The binder covers a patch of a bacterial DUF4387 domain-containing protein where several strands meet a short helix and a charged loop. Aromatic and aliphatic side chains lie on this surface alongside acidic and basic ones. Every structure and binding outcome described here is computed, and none has been measured.

Target sequence: MRTVPLTELAAVIRSKNAGPYELTLDIIFKREADYLFLKEAGFFTRELFARLYGIAPDQVLNVVYFDPAAAVKATLVRPLVSGALGDTDIYGAQQHAPLLALQVPSPGSGS

Starting antibody Fv: VH: QVQLVQSGAEVKKPGASVKVSCKASGYNFKYDAMHWVRQAPGQGLEWMGYIFPLLGRTKYNEKFKGKATMTSDTSASTAYMELSSLRSDDTAVYYCARQQLFESYFDYWGQGTTVTVSS VL: DIVMTQSPSTLSASVGDRVTITCKASQSIYKYLAWYQQKPGKAPKLLISDATTLQSGVPSRFSGSGSGTEFTLTISSLQPDDFATYFCQQDLNSRSTFGQGTKLEIK

Predicted starting complex, target first:
């Protein structure tokens, strides 16, 4: 199965603070077919996001597939308390950056 | 303050069409799904379908495929539902309702638009 | 389609009574059940989301319970303002279905 960058398939990749202790990651796909392929494959899991963010799987609180928007949300325990000295805004790190390098299987790839 | 304001009541003859509007305010219109729900007189709620404005993606209840057409204008923050080939049993109140991205429920509803189809 | 069956269809009760409305799904919908109140001539109003989460501004006498296939809306002490029709709704697979409704009438 060939892979492509997630950025090729996604219309939106973003992160949001979900209160002081949680970070949400939204992925909205350009095409329903790509979303449904990845959903049926179970590609987005707690374990995947845990590996991408270097956290334990139980620190990924949920992974939600949302068909109307062809979208996936992951909610993580925020590694740092919002507003603390270690806050990513203080250090300038992008909170969705690990998703920008993610490779995903593509429908219609030769095999 | 989220608000959904629908167009006014319509009286139509059989065979005509009608286009109901639902103007949204107080949130980012393109990121939330807009559902349409009908309620015939004295009856329950019947889901018709939705549009996701960012992508123009629609899904229809099979009963309304070919009858209803759902569209949106993101620059006007307005969803539309058009009913074609009206029959007397299309007489109902039609609601728009917002499903916030990733939620499984409709948190805000328009006031409803009464469509009456009579000869 | 996932069929949502409410019981009872009509419920008569007095102010101050504890009332219970049940909603059954034809297959598991996990926690993805909402309750709505509708008064004559008005749009439905969301009361409870995700089976148990009370919406802001909804009186605390309303509560929801259940998961899987059986769900309950409870009004602990019925008030005159609670005369309405109540609907449950599922949206597990992006294809919403509603229960047929329960009309709550005061004796």
């Amino acid at each position: 199965m060939r892979t492509v960058p997630l950025t090729e398939l996604a219309a939106v990749i973003r992160s949001k603070n979900a209160g002081p202790y949680e970070l949400t990651l939204d992925i909205i796909f350009k095409r329903e077919a790509d979303y449904l392929f990845l959903k049926e494959a179970g590609f987005f899991t707690r374990e995947l996001f845990a590996r991408l963010y270097g956290i334990a799987p139980d620190q990924v609180l949920n992974v939600v597939y949302f068909d109307p928007a062809a979208a996936v949300k992951a909610t993580l325990v925020r590694p740092l308390v919002s507003g603390a000295l270690g806050d990513t805004d203080i250090y300038g790190a992008q909170q969705h950056a690990p998703l920008l390098a993610l490779q995903v299987p593509s429908p219609g790839s030769g095999s | 303050q989220v608000q959904l304001v629908q167009s006014g009541a319509e009286v139509k003859k059989p065979g005509a069409s009608v286009k109901v509007s639902c103007k949204a305010s107080g949130y980012n219109f393109k990121y939330d799904a807009m559902h349409w729900v009908r309620q015939a007189p004295g009856q329950g709620l019947e889901w018709m379908g939705y549009i996701f404005p960012l992508l123009g993606r629609t899904k229809y209840n099979e009963k309304f495929k070919g009858k209803a057409t759902m569209t949106s204008d993101t620059s006007a923050s307005t969803a539309y539902m058009e009913l074609s080939s009206l029959r007397s049993d299309d007489t109902a109140v039609y609601y728009c309702a917002r499903q916030q991205l990733f939620e499984s429920y409709f948190d805000y509803w328009g006031q409803g638009t009464t469509v009456t189809v009579s000869s | 389609d996932i069929v949502m069956t409410q019981s009872p269809s009509t419920l008569s009760a007095s102010v101050g009574d504890r009332v219970t409305i049940t909603c059954k799904a034809s297959q598991s919908i996990y926690k993805y059940l909402a309750w709505y109140q509708q008064k004559p001539g008005k749009a439905p109003k969301l009361l409870i989301s995700d089976a148990t989460t009370l919406q802001s501004g909804v009186p605390s006498r309303f509560s929801g319970s259940g998961s899987g296939t059986e769900f309950t809306l409870t009004i602990s002490s019925l008030q005159p303002d609670d005369f309405a029709t109540y609907f449950c709704q599922q949206d597990l697979n992006s294809r919403s279905t509603f229960g047929q409704g329960t009309k709550l009438e005061i004796k």

Binder residues are marked HC for the heavy chain or LC for the light chain, and unmarked residues belong to the target. Numbering runs sequentially along each chain and follows no antibody scheme.

In the starting model, HC Y31 in CDR-H1 and HC L54 in CDR-H2 rest against the target's I28. CDR-H2 also covers P68 and A69 in the helix and reaches E32 in the loop. CDR-H3 gathers around F66 on the strands, while LC S94 in CDR-L3 meets D67 and P68.

The first round makes the edit HC L101G, removing a CDR-H3 side chain that lies against the target's F66. Predicted affinity is much lower, and the starting design stays. The variant cannot be placed on the target with confidence. Glycine probably costs both a hydrophobic contact and some of the loop's stiffness.

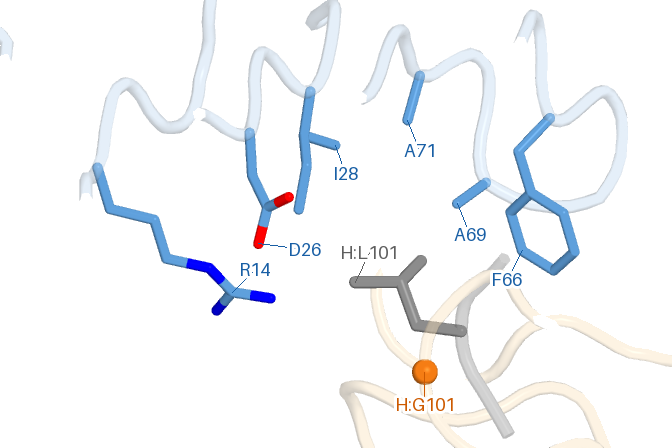
HC L101G near F66, I28 and A71, with the old side chain in gray, the new residue in orange and the target's residues in blue. Here and below, any dashes link polar atoms that lie close in one sampled model; only those that persist from model to model count as bonds in the text.

Round two tries HC A33V in CDR-H1, where the alanine only grazes P68. The edit is predicted to boost binding greatly and is carried forward. Valine presses on both F66 and P68, while HC F52 gives up its own contact with P68. The two added methyl groups appear to fill a nonpolar gap between the target's strand and helix.

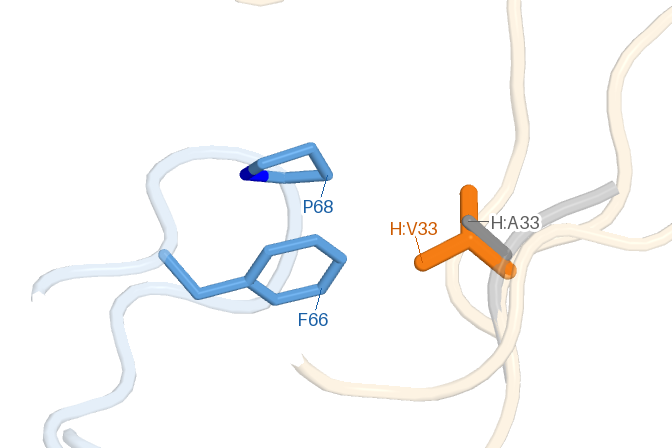
HC A33V beside the target's F66 and P68.

Next comes HC F52V in CDR-H2. In the best design so far, this phenylalanine spans I28 and A69. The variant is inferior by the score and is dropped. Valine keeps A69 but falls short of I28, and HC Y31 loses its contact with I28 too. The ring's reach seems to be what links strand and helix here.

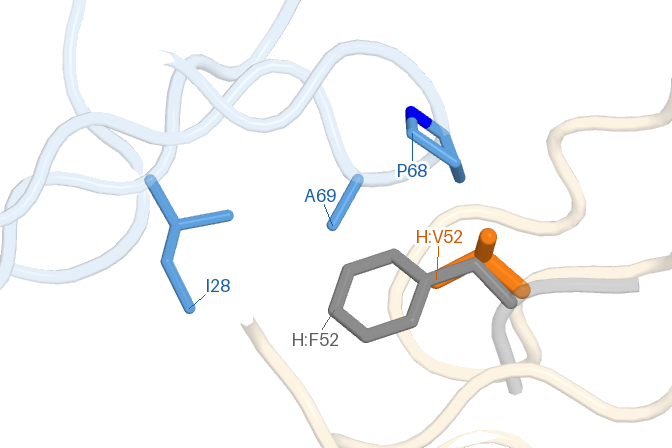
HC F52V with the target's I28, P68 and A69.

Round four, HC R57Y, replaces a CDR-H2 arginine that lies along E32, forms a salt bridge with it and hydrogen-bonds to the backbone of D67 and P68. The calculation favors the edit, which joins HC A33V in the best design so far. Tyrosine sits against E32, A69 and A70 and hydrogen-bonds to the backbone of F29, K30 and R31. A ring fitted between loop and helix is plausibly worth more than a salt bridge that must compete with water.

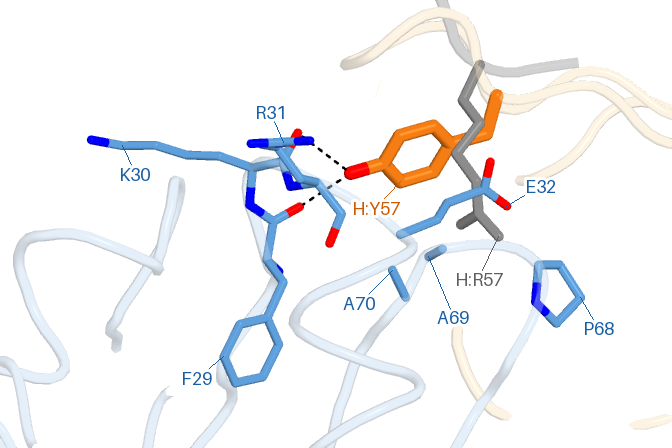
HC R57Y among the target's F29 to E32 and P68 to A70.

In round five, HC Q100I changes a CDR-H3 glutamine that only brushes F66. Predicted affinity is about the same, and glutamine is retained. Isoleucine makes equally slight contact with F66, so its added hydrophobic surface probably has little to bury against.

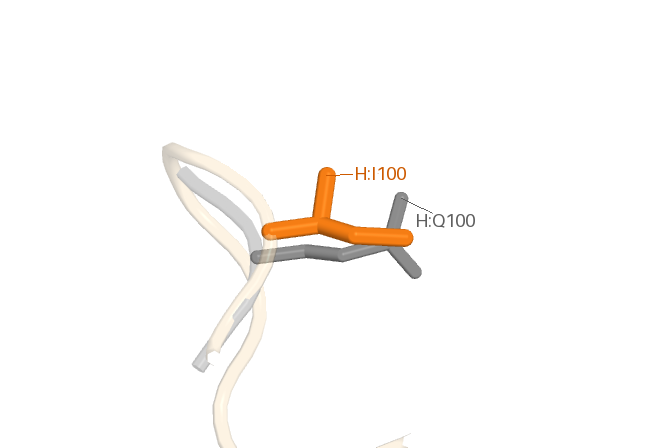
HC Q100I, with no target residue near enough to be drawn.

HC L55V, in round six, shortens a CDR-H2 leucine that rests on A11. This is predicted to diminish binding, so leucine stays. Valine merely skims A11, F29 and K30. New contacts elsewhere, from HC Y31 to R14 and from HC Y57 to K30 and the E32 backbone, do not make up the difference. A shorter side chain that branches next to the backbone likely cannot settle on A11.

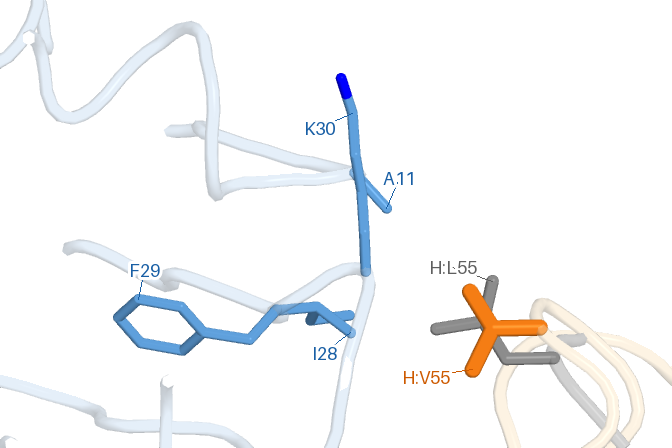
HC L55V near the target's A11, I28, F29 and K30.

Round seven enlarges the CDR-H2 tyrosine that lies against P68, through HC Y50W. The calculation strongly disfavors it, and it is set aside. Tryptophan still meets P68, but HC L55 leaves A11 and HC Y57 loses its backbone hydrogen bonds to F29 and R31. In exchange, HC Y57 bonds to the E32 backbone and HC Y31 reaches V12. The bulkier ring may shift the way CDR-H2 sits on the target.

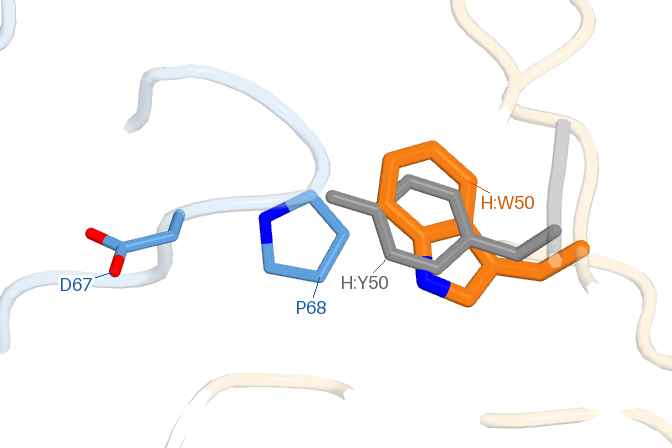
HC Y50W next to the target's D67 and P68.

Round eight moves to CDR-L3 with LC S94D, at a serine that touches P68. The edit is predicted to be very damaging and is not kept. No reliable arrangement of the complex emerges. A likely cause is that aspartate brings a negative charge close to the target's D67 and against a proline that cannot pair with it.

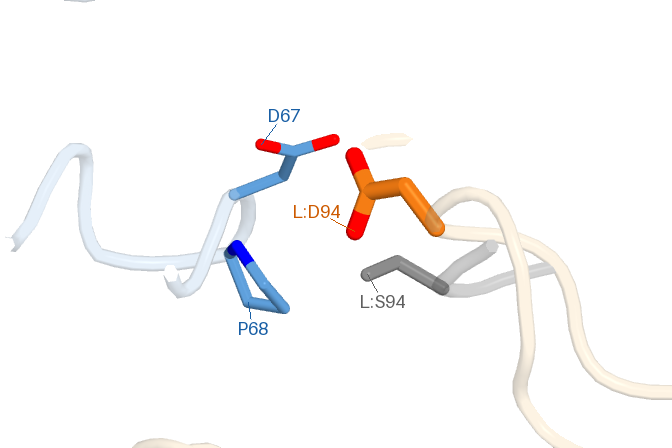
LC S94D laid onto the earlier design's pose, beside the target's D67 and P68.

In round nine, HC Y50I exchanges the tyrosine ring on P68 for a branched aliphatic side chain. Predicted affinity is far lower, and tyrosine remains. Isoleucine also contacts P68, so the contacts do not explain the loss. Simply touching the proline is apparently not all that this position does.

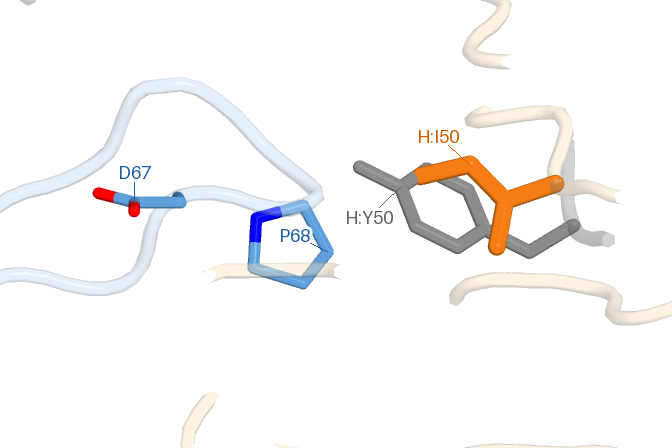
HC Y50I with the target's D67 and P68.

Round ten tests HC L55I, swapping the leucine on A11 for its isomer. By the score it is greatly inferior, and leucine is kept. Isoleucine makes only glancing contact with A11, F29, K30, A69 and A70, and HC Y57 loses its hydrogen bond to the K30 backbone. Valine and isoleucine both branch at the beta carbon, which suggests that this shape fits poorly even when the volume matches leucine's.

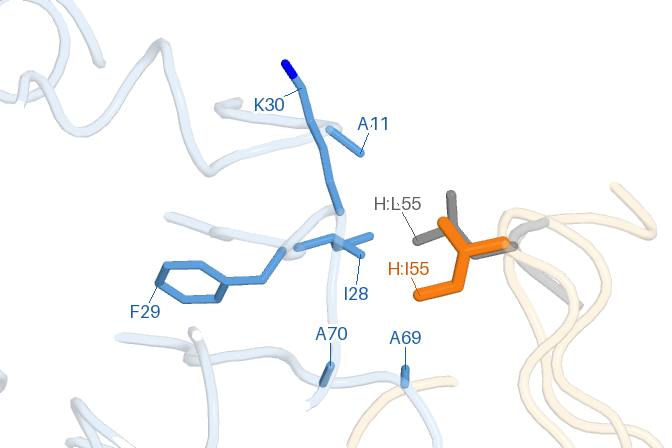
HC L55I among the target's A11, F29, K30, A69 and A70.

HC F102L, in round eleven, alters the CDR-H3 phenylalanine that nestles among D26, F66, A71, V72 and K73. It is predicted to diminish binding sharply and is discarded. The variant's position on the target is too uncertain for new contacts to be assigned. Leucine is hydrophobic too, but it probably lacks the broad, flat face needed to cover this part of the strands.

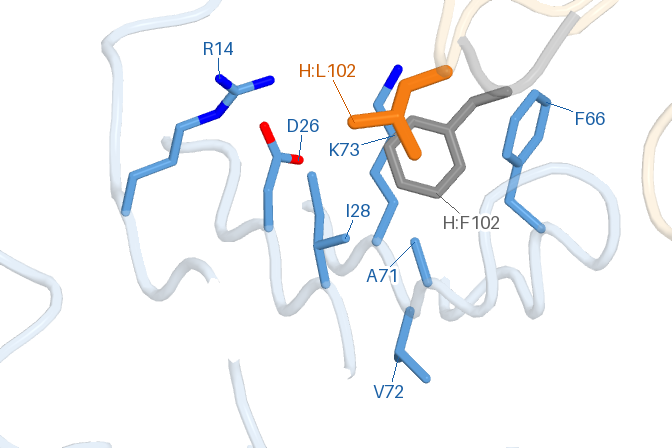
HC F102L with the target's D26, F66, A71, V72 and K73.

Round twelve makes HC Y57L. The tyrosine lies against E32, A69 and A70 and bonds to the backbone from F29 to R31. The edit is predicted to be tolerated, with no clear gain or loss, and the best design so far keeps tyrosine. Leucine contacts only E32, while HC L55 moves from A11 to K30. Since the hydrogen bonds vanish at no evident cost, they may contribute little on balance.

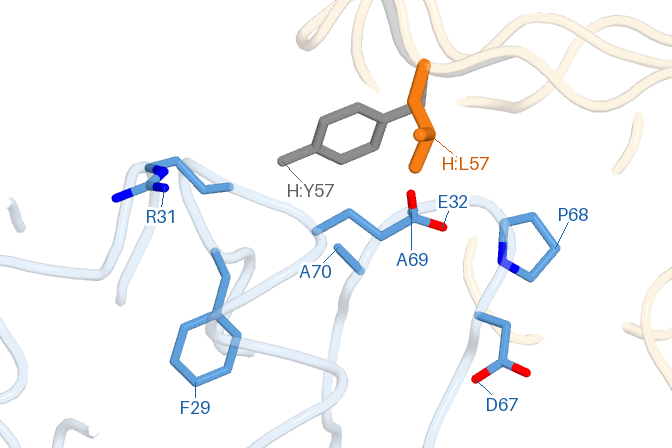
HC Y57L near the target's F29, R31, E32, A69 and A70.

In round thirteen, HC Q99Y puts an aromatic ring in place of a CDR-H3 glutamine that leans on F66. The variant is heavily disfavored by the calculation and goes no further. The binder adopts a different pose, in which the tyrosine lies against R31 and hydrogen-bonds to D34. The ring may be too large for the original site, and its new contacts belong to a different binding mode, so they cannot be counted as additions to the old one.

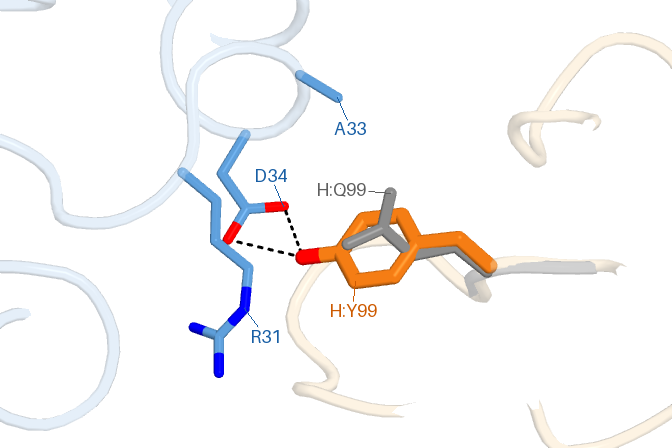
HC Q99Y with the old binder laid onto the new pose, near the target's R31, A33 and D34.

Round fourteen shrinks the same glutamine on F66 with HC Q99S. Predicted affinity is lower, so glutamine stays. Serine makes no consistent contact with the target. Taken with the tyrosine result, this suggests a need for a side chain long enough to reach F66 yet slim enough to fit beside it.

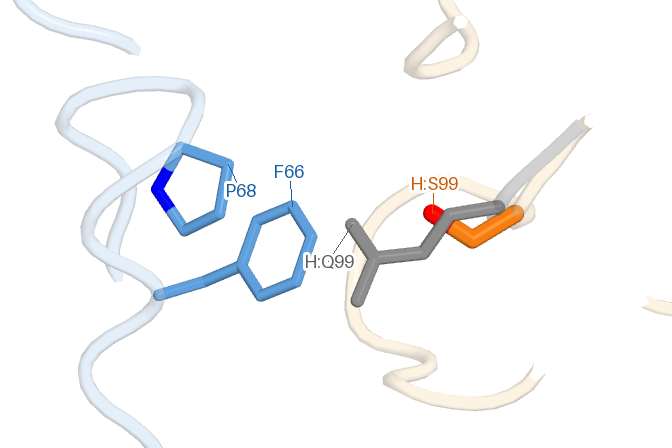
HC Q99S with the target's F66 and P68.

Round fifteen tries HC F102I at the ring that contacts D26, F66 and the stretch from A71 to K73. The edit is predicted to be severely damaging, and phenylalanine is retained. As with leucine, the calculation finds no dependable pose. Two aliphatic replacements with the same result point to the ring's size and shape as more important than hydrophobicity alone.

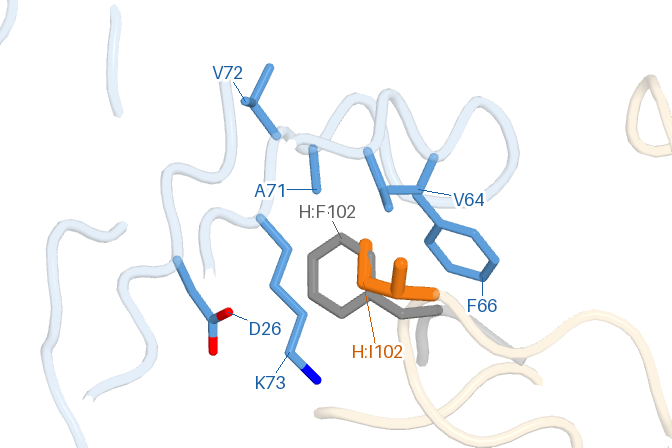
HC F102I among the target's D26, V64, F66, A71, V72 and K73.

HC Y50F, in round sixteen, removes just the hydroxyl from the tyrosine on P68. The variant is far inferior by the score and is not adopted. The ring still meets P68, but HC L55 slips from A11 to K30, and HC Y57 trades its backbone bonds to F29 and K30 for a hydrogen bond to E32 and a contact with P68. The hydroxyl may help to position CDR-H2, which would fit all three replacements here. It shows no hydrogen bond to the target, however, so its role is uncertain.

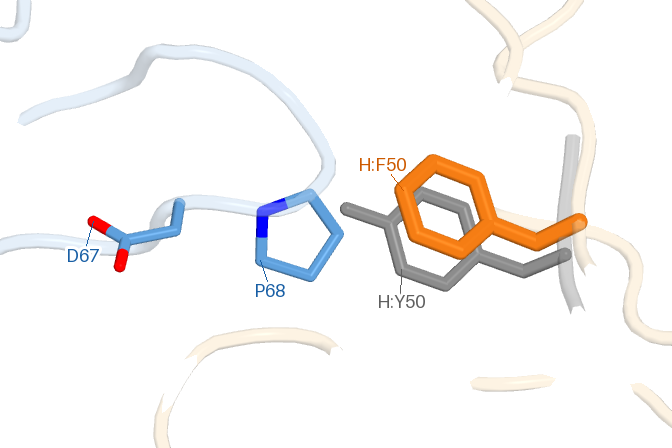
HC Y50F beside the target's D67 and P68.

Round seventeen makes the same chemical change with HC Y57F, at the tyrosine that bonds to the backbone of F29, K30 and R31 and rests on E32, A69 and A70. Predicted affinity is higher, and the edit is carried forward. Phenylalanine gives up the hydrogen bonds, keeps the other contacts and now lies against R31 as well. The hydroxyl's bonds may not have repaid the cost of removing it from water. That would also explain why leucine, with less contact but no polar group to bury, comes out level with tyrosine.

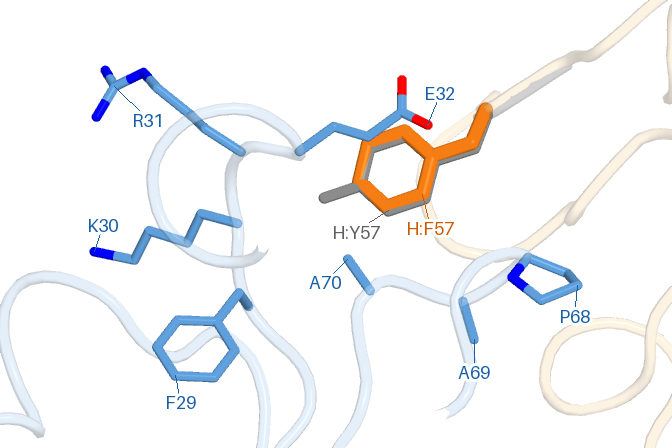
HC Y57F among the target's F29 to E32 and P68 to A70.

In round eighteen, HC E103H replaces a CDR-H3 glutamate that scarcely reaches F66. The calculation is essentially indifferent, and glutamate stays. Histidine is just as marginal against F66, so neither side chain seems to engage the target enough for the change in charge to matter.

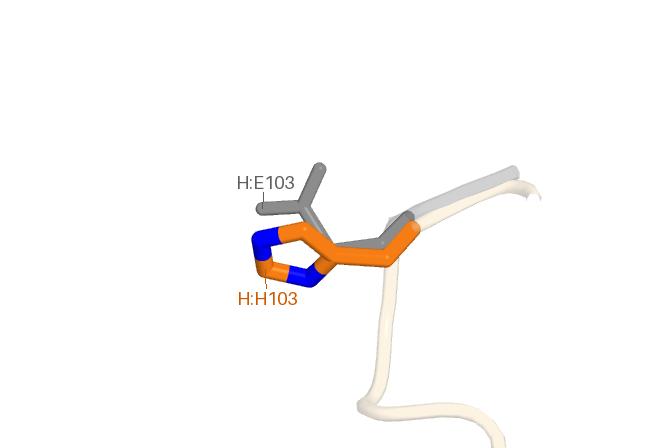
HC E103H, with no target residue close enough to appear.

The best design overall differs from the start by HC A33V and HC R57F, the latter reached by way of tyrosine. Its predicted affinity is much higher than that of the starting design, and its interface is modelled with confidence.

Final design: VH: QVQLVQSGAEVKKPGASVKVSCKASGYNFKYDVMHWVRQAPGQGLEWMGYIFPLLGFTKYNEKFKGKATMTSDTSASTAYMELSSLRSDDTAVYYCARQQLFESYFDYWGQGTTVTVSS VL: DIVMTQSPSTLSASVGDRVTITCKASQSIYKYLAWYQQKPGKAPKLLISDATTLQSGVPSRFSGSGSGTEFTLTISSLQPDDFATYFCQQDLNSRSTFGQGTKLEIK

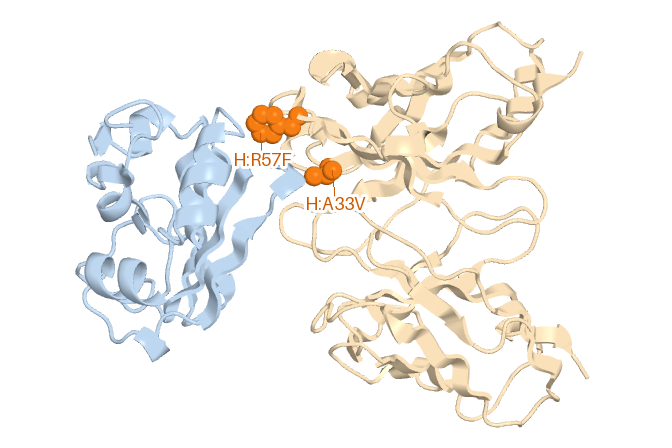
The whole final complex, with the target in pale blue, the binder in pale orange and the side chains that differ from the start as orange spheres.

The predictions favor a closely fitted, largely nonpolar interface carried by the heavy chain and centered on the target's F66 and P68. On the strands, they favor the aromatic ring of HC F102 across D26, F66 and A71 to K73, with HC L101 and the long, slim HC Q99 also against F66. At the helix, they favor valine at HC 33 to bridge F66 and P68, tyrosine specifically at HC 50, and the small, neutral LC S94. HC Y31, HC F52 and HC L54 cover I28, with the ring of HC F52 extending to A69, and leucine at HC 55 reaches A11. At HC 57, phenylalanine is the preferred residue among those tried, even though the neighboring R31 and E32 are charged.

The calculation disfavors shrinking HC 52, HC 99 or HC 101, a bulky ring at HC 99, beta-branched residues at HC 55, aliphatic residues at HC 102 and a negative charge at LC 94. It also disfavors every replacement tried for HC Y50, including the loss of the hydroxyl alone. HC 100 and HC 103 each tolerate the one edit tried and look like the positions with the most freedom. Where side chains meet the target closely, the predictions favor matching its shape over simply adding hydrophobic bulk or hydrogen bonds.